The target was a bacterial DUF4926 domain-containing protein: MAAYRELDTVVLRHDIPAAGLKVGDLGAVVHVYAPEAVEVEFVTASGRTQALLTLPVGDVRPVRDNDLLAVRSTAPVQGAA

The starting antibody Fv, with its heavy chain (HC) and light chain (LC) each numbered sequentially: VH: EVQLLESGGDLIQPGGSLRLSCAASGVTISSNNMSWVRQAPGKGLEWVSIIYAGGSTAYADSVKGRFTISRDNSKNTLYLQMHSLRAEDTAVYYCARIDKDGGMDVWGKGTTVTVSS VL: DIVMTQSPSFLSASVGDRVTITCRASQGIYNFLAWYQQKPGKAPKLLIQAASSLQSGVPSRFSGSGSGTEFTLTISSLQPEDFATYYCQQNYNAQRTFGQGTKVEIK

Backbone model:
Amino acid sequence: MAAYRELDTVVLRHDIPAAGLKVGDLGAVVHVYAPEAVEVEFVTASGRTQALLTLPVGDVRPVRDNDLLAVRSTAPVQGAA
Amino acid sequence: EVQLLESGGDLIQPGGSLRLSCAASGVTISSNNMSWVRQAPGKGLEWVSIIYAGGSTAYADSVKGRFTISRDNSKNTLYLQMHSLRAEDTAVYYCARIDKDGGMDVWGKGTTVTVSS
Amino acid sequence: DIVMTQSPSFLSASVGDRVTITCRASQGIYNFLAWYQQKPGKAPKLLIQAASSLQSGVPSRFSGSGSGTEFTLTISSLQPEDFATYYCQQNYNAQRTFGQGTKVEIK
Repeated sequence: MAAYRELDTVVLRHDIPAAGLKVGDLGAVVHVYAPEAVEVEFVTASGRTQALLTLPVGDVRPVRDNDLLAVRSTAPVQGAA
Repeated sequence: EVQLLESGGDLIQPGGSLRLSCAASGVTISSNNMSWVRQAPGKGLEWVSIIYAGGSTAYADSVKGRFTISRDNSKNTLYLQMHSLRAEDTAVYYCARIDKDGGMDVWGKGTTVTVSS
Repeated sequence: DIVMTQSPSFLSASVGDRVTITCRASQGIYNFLAWYQQKPGKAPKLLIQAASSLQSGVPSRFSGSGSGTEFTLTISSLQPEDFATYYCQQNYNAQRTFGQGTKVEIK
């Protein structure tokens, strides 16, 4: 079982269409709801928050040494802060 | 014992600015997720803003660009800076601590903001 | 935004009655839901979080259930001190939306 800490980078394990997210998207842990959930911020390359969600820990995984980053474009986010 | 106390509510004209404060005791503001929630007279609760312990922030669409949540760790105080105030911002404003399980488990007594010409 | 819809908006009941309040989310929120009680002139009080976890000091007559999109708050035997407005709140996303509230009046 992965133990997450704030600021850890995580990889999404399934699509979240309502938030415009897909499996493989990277996020940063902003809070840990012990023991079973994390709140994760997904940010575009320009620094705009795409989504900020509470997810069960099973919905994410840690980054791995052999993960290669790729760019995926999303639809523009309306009213982003 | 954890206590939160809001202050700074006032009567102000539309377009004005106001800063609300939330003084904390028994808890360290910078180590907790903190939120502002408001309640218009006779209406329900409306979430306004959150600041996470790590510094990330989020805002309700109705206040984005006009309100800024912040904190001063040396004073153990949470702030809500409000600009371009509108009549619909009239409410009692509460600060709240978000506990480790996501609930708002400590609330202040509220401070009243009235926006009226 | 996730819309939280409570039902009913008003409810009148006698002391000793079993009261059920429902909350529906416009999308799945797992069990990331909290219930609050607010008495007139007071700040809200957290009753339940994670849909079913009762807060310390909250009477055992309060209980919560549900997951996904449908949630309930139950008061098994209504007491005079339970007249209040009850709110659900999702904490699945940062917007942390509240329901519109359910006012419970004691006959």

All structures, and all verdicts on whether binding rose, fell or held steady, came from computation rather than measurement.

## Candidate 1: HC S56R

Applied to the starting design, HC S56R was predicted to favor binding. Ser56, in CDR-H2, had hydrogen-bonded to target Glu41. Arginine lay against that glutamate and formed a salt bridge, and the charge pairing probably accounted for the gain. Elsewhere, LC Phe32 picked up contact with target Leu55. This candidate became the incumbent.

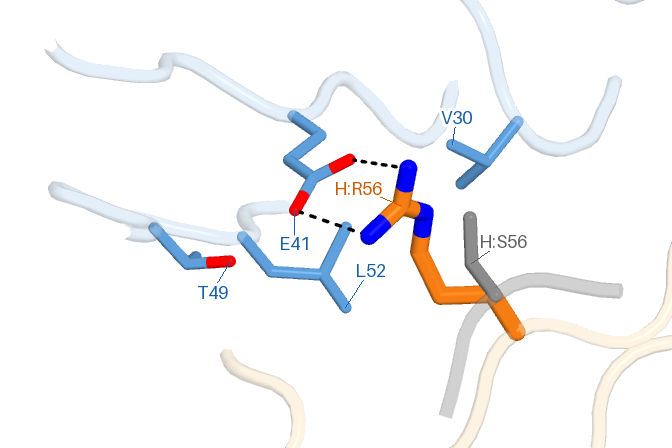
HC S56R beside target Val30, Glu41, Thr49 and Leu52, with the old side chain gray, the new one orange and target residues blue. Only one of the repeated predictions is pictured each time, with dashes for its possible hydrogen bonds; the description keeps to bonds found in a majority of the models.

## Candidate 2: HC Y52I

As far as modelled binding went, HC Y52I was highly detrimental. Tyr52, in CDR-H2, had rested on target Val30, Glu39 and Leu52 and hydrogen-bonded to Glu39. The isoleucine variant could not be placed reliably, presumably because it lacked both the broad ring and the hydrogen-bond donor.

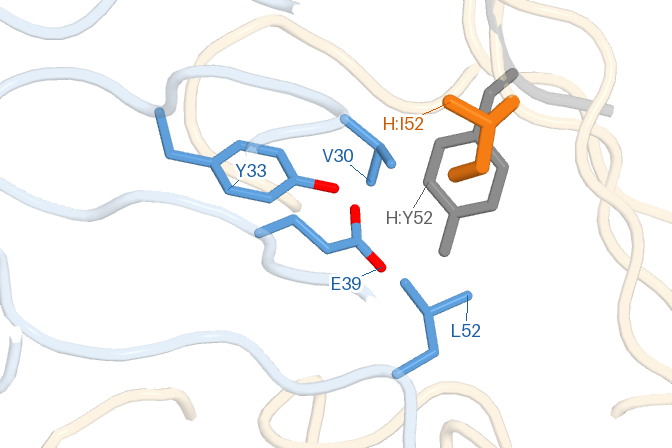
HC Y52I with target Val30, Tyr33, Glu39 and Leu52.

## Candidate 3: HC D99S

The predicted effect of HC D99S on binding was neutral. Aspartate and serine at this CDR-H3 position both merely grazed target Tyr33, suggesting that the carboxylate contributed little. The incumbent was retained.

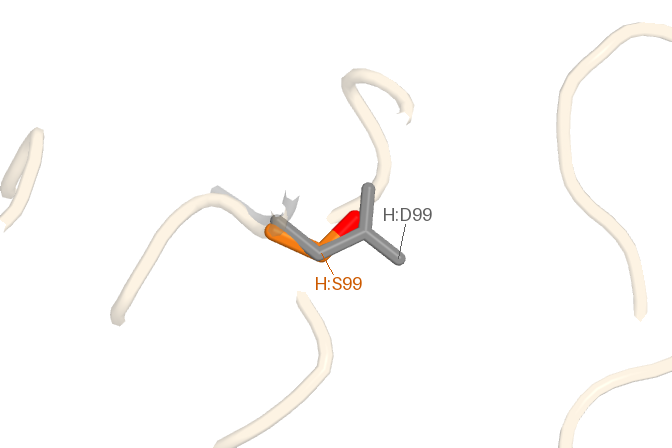
HC D99S, with no target residue near enough to be drawn.

## Candidate 4: HC K100I

Introduced into the incumbent, HC K100I strongly disfavored binding in the model. Lys100, in CDR-H3, had only brushed target Val32, Tyr33 and Ala34, yet its replacement left no dependable pose. Such faint contacts did not explain the size of the loss.

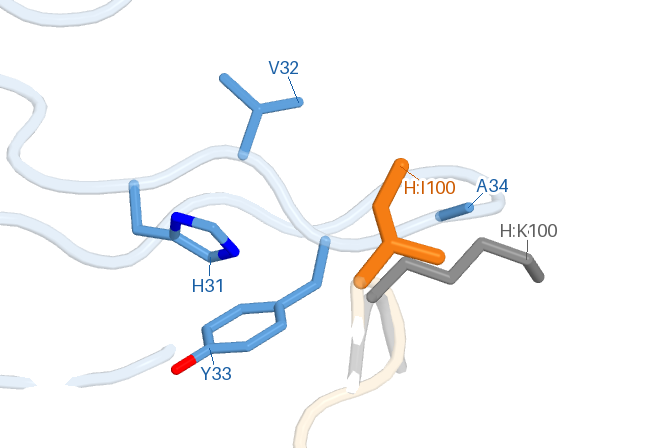
HC K100I with target His31, Val32, Tyr33 and Ala34.

## Candidate 5: HC R56I and LC F32M

For predicted binding, HC R56I together with LC F32M was detrimental. HC Arg56 had supplied the salt bridge to target Glu41, while LC Phe32, in CDR-L1, had covered target Ala37, Thr54, Leu55 and Pro56. The position of the variant on the target was uncertain. Because a charge and a ring were removed together, neither replacement could be blamed alone.

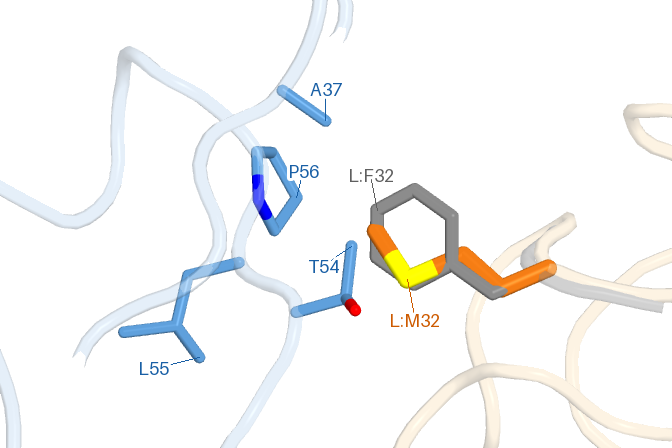
LC F32M with target Ala37, Thr54, Leu55 and Pro56.

## Candidate 6: LC N91W

The effect of LC N91W on computed binding was strongly positive. Asn91, in CDR-L3, had engaged target Thr54 through a backbone hydrogen bond. Tryptophan preserved that bond and added packing against target Tyr33 and Thr54. The large indole apparently buried surface that asparagine had left unused, and the candidate became the incumbent.

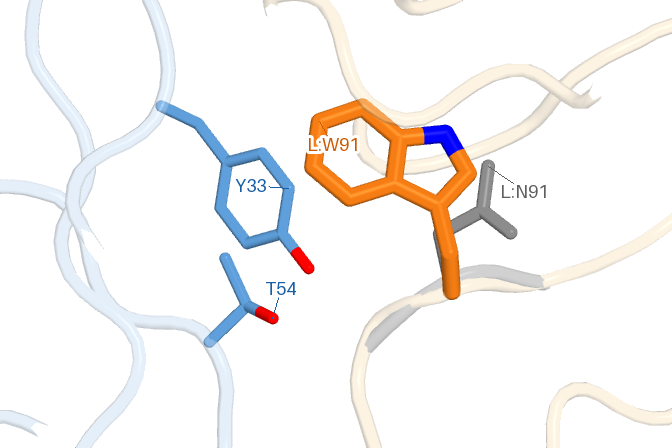
LC N91W with target Tyr33 and Thr54.

## Candidate 7: HC Y52W

Applied to the new incumbent, HC Y52W was predicted to be binding-neutral. Like tyrosine, tryptophan lay on target Val30, Glu39 and Leu52 and hydrogen-bonded to Glu39. It also reached target His31, while HC Arg56 lost its packing on target Glu41. Set beside the isoleucine result, this suggested that either aromatic donor would serve. Tyr52 stayed.

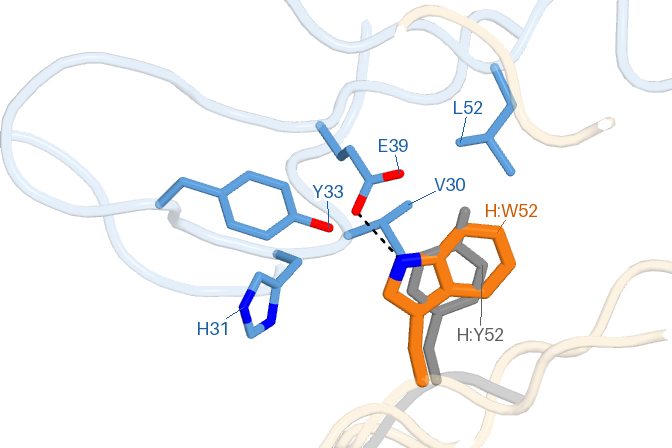
HC Y52W with target Val30, His31, Tyr33, Glu39 and Leu52.

## Candidate 8: HC K100Y

In terms of expected binding, HC K100Y was detrimental. In this incumbent, Lys100 shared a main-chain hydrogen bond with target Ala34, and tyrosine kept it. The contacts again offered no explanation, although lysine's charge or flexibility, which both tyrosine and isoleucine lack, may have mattered.

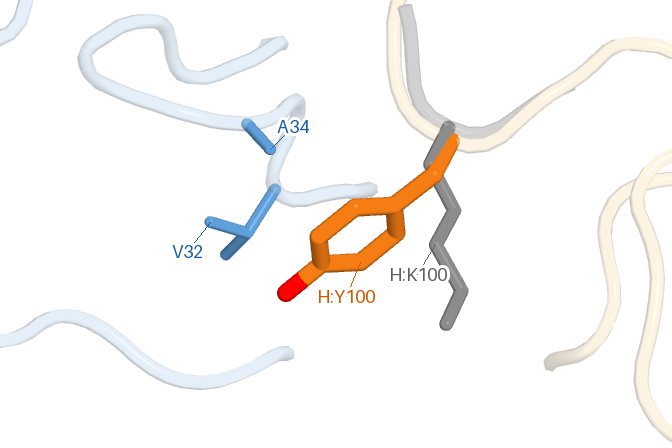
HC K100Y with target Val32 and Ala34.

## Candidate 9: LC F32L

The modelled effect of LC F32L on binding was negative. Phenylalanine had spanned target Ala37, Thr54, Leu55 and Pro56, whereas leucine met only Thr54. Hydrophobicity alone seemed insufficient: covering this patch probably took the reach and flat face of a ring.

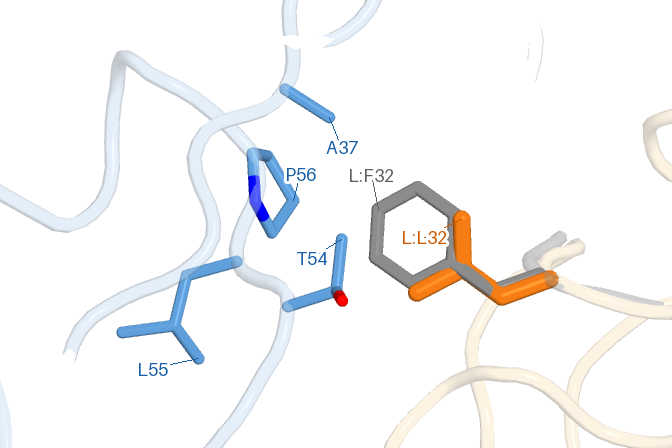
LC F32L with target Ala37, Thr54, Leu55 and Pro56.

## Candidate 10: LC F32D

Made in the incumbent, LC F32D was predicted to disfavor binding severely, and no trustworthy complex emerged. Aspartate would have given up the ring's packing on target Ala37, Thr54, Leu55 and Pro56 and brought a charge to a largely nonpolar surface. That added desolvation cost could explain why it fared worse than leucine.

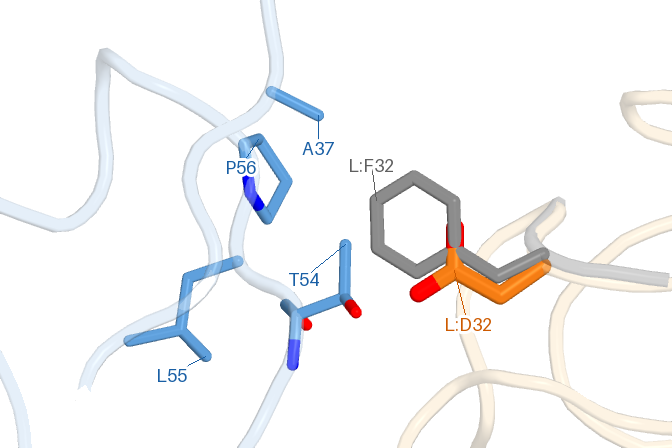
LC F32D, laid onto the earlier design's pose, with target Ala37, Thr54, Leu55 and Pro56.

## Candidate 11: HC G102T

As far as computed binding went, HC G102T was detrimental. Gly102, in CDR-H3, had scarcely met target Tyr33. Threonine packed against it, but the main-chain hydrogen bond between HC Lys100 and target Ala34 disappeared. A β-branched residue in place of glycine may have distorted the loop, costing more than the new contact returned.

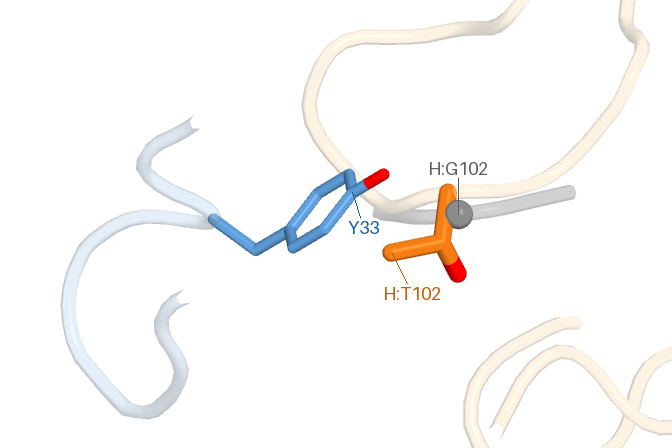
HC G102T with target Tyr33.

## Candidate 12: LC N93D

The effect of LC N93D on predicted binding was positive. Asn93, in CDR-L3, had only skimmed target Leu52 and Leu53, while aspartate settled against Leu53. HC Arg56 meanwhile lost its packing on target Glu41. Closer seating of the loop may have helped, but no salt bridge appeared to explain the value of the charge. The candidate became the incumbent.

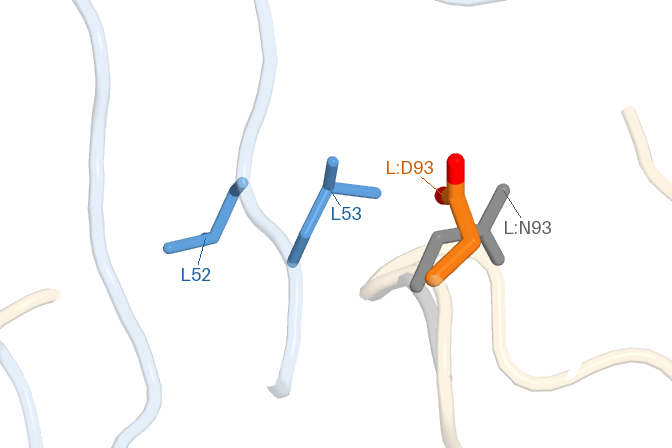
LC N93D with target Leu52 and Leu53.

## Candidate 13: LC A94Q

Applied to that incumbent, LC A94Q disfavored binding in the model. Glutamine retained alanine's main-chain hydrogen bond and packing with target Leu52, but neighboring LC Asp93 lost its contact with target Leu53. The longer side chain added no interaction and possibly nudged CDR-L3 away from the target strand.

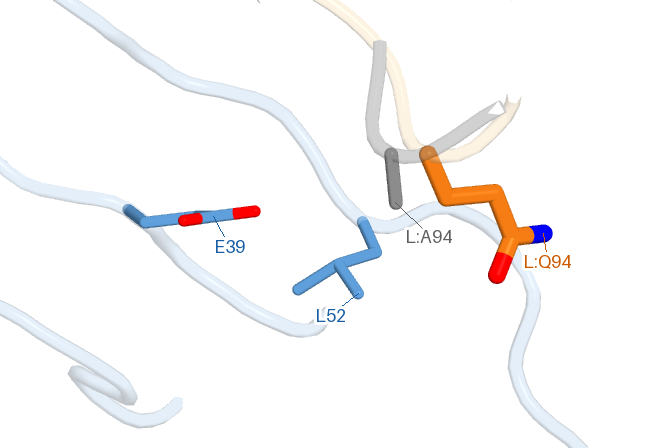
LC A94Q with target Glu39 and Leu52.

## Candidate 14: HC K100L and LC W91F

For expected binding, HC K100L combined with LC W91F was highly detrimental. HC Leu100 kept the main-chain bond to target Ala34 but lost the packing that lysine now made there. LC Phe91 kept the backbone bond to target Thr54 but lost tryptophan's packing on Tyr33 and Thr54. Both losses were plausible causes, and their shares could not be separated.

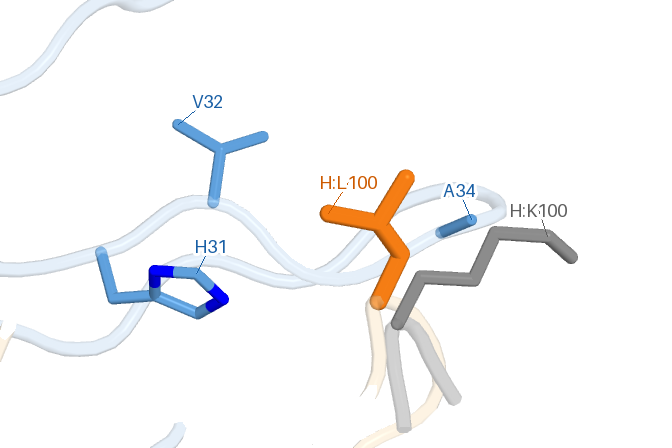
HC K100L with target His31, Val32 and Ala34.

## Candidate 15: HC D99N and HC D101T

The joint effect of HC D99N and HC D101T on modelled binding was positive. Asn99, like aspartate, hardly touched target Tyr33. Thr101 packed against target Ala34, whereas Asp101 had only grazed Ala34 and Pro35. Either that contact or the removal of negative charge from CDR-H3 could have helped, as neither replacement was tested alone. Both were kept.

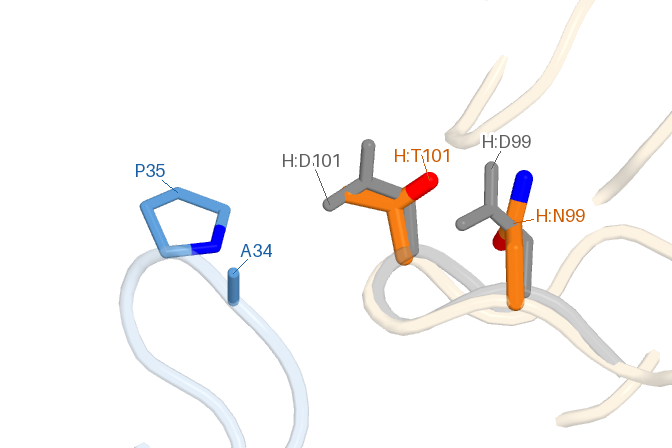
HC D101T and HC D99N with target Ala34 and Pro35.

## The final design and the target's preferences

Candidate 15 was the best overall, with a confidently modelled interface and far better predicted binding than the starting design. It carried HC S56R, D99N and D101T together with LC N91W and N93D.

Its sequence was: VH: EVQLLESGGDLIQPGGSLRLSCAASGVTISSNNMSWVRQAPGKGLEWVSIIYAGGRTAYADSVKGRFTISRDNSKNTLYLQMHSLRAEDTAVYYCARINKTGGMDVWGKGTTVTVSS VL: DIVMTQSPSFLSASVGDRVTITCRASQGIYNFLAWYQQKPGKAPKLLIQAASSLQSGVPSRFSGSGSGTEFTLTISSLQPEDFATYYCQQWYDAQRTFGQGTKVEIK

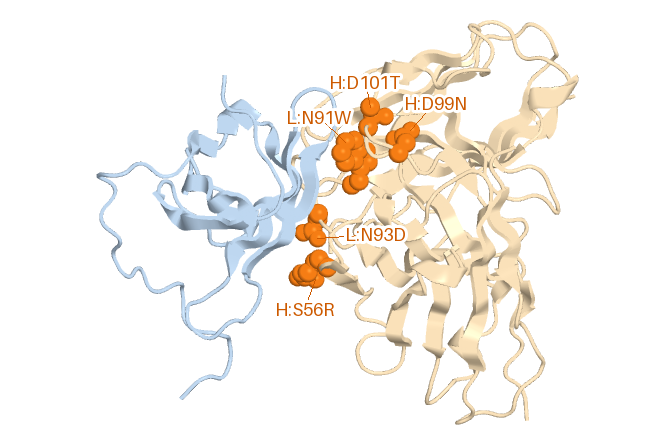
The whole final complex, with the target pale blue, the binder pale orange and side chains that differ from the start shown as orange spheres.

The predictions favored large aromatic side chains over the target's strands. These were tryptophan at LC 91 against target Tyr33 and Thr54, phenylalanine at LC 32 across target Ala37 and Thr54 to Pro56, and tyrosine or tryptophan at HC 52, hydrogen-bonded to target Glu39.

The target's glutamates were paired with arginines: HC Arg56 with Glu41, and the untested LC Arg96 with Glu39. HC Asn33 and LC Tyr30, also untested, hydrogen-bonded to target His31 and Tyr33, and to target His14 and Asp59, respectively.

Main-chain hydrogen bonds joined LC Tyr92 and Ala94 to target Thr54 and Leu52, and HC Lys100 to target Ala34. Around these bonds, the predictions preferred aspartate at LC 93, the small alanine at LC 94, and the run of Asn99, Lys100, Thr101 and Gly102 in the HC.

The changes to avoid, on these predictions, were aliphatic substitutes for the rings at HC 52 and LC 32, an acidic residue at LC 32, hydrophobic replacements for HC Lys100, and added bulk at HC 102 or LC 94.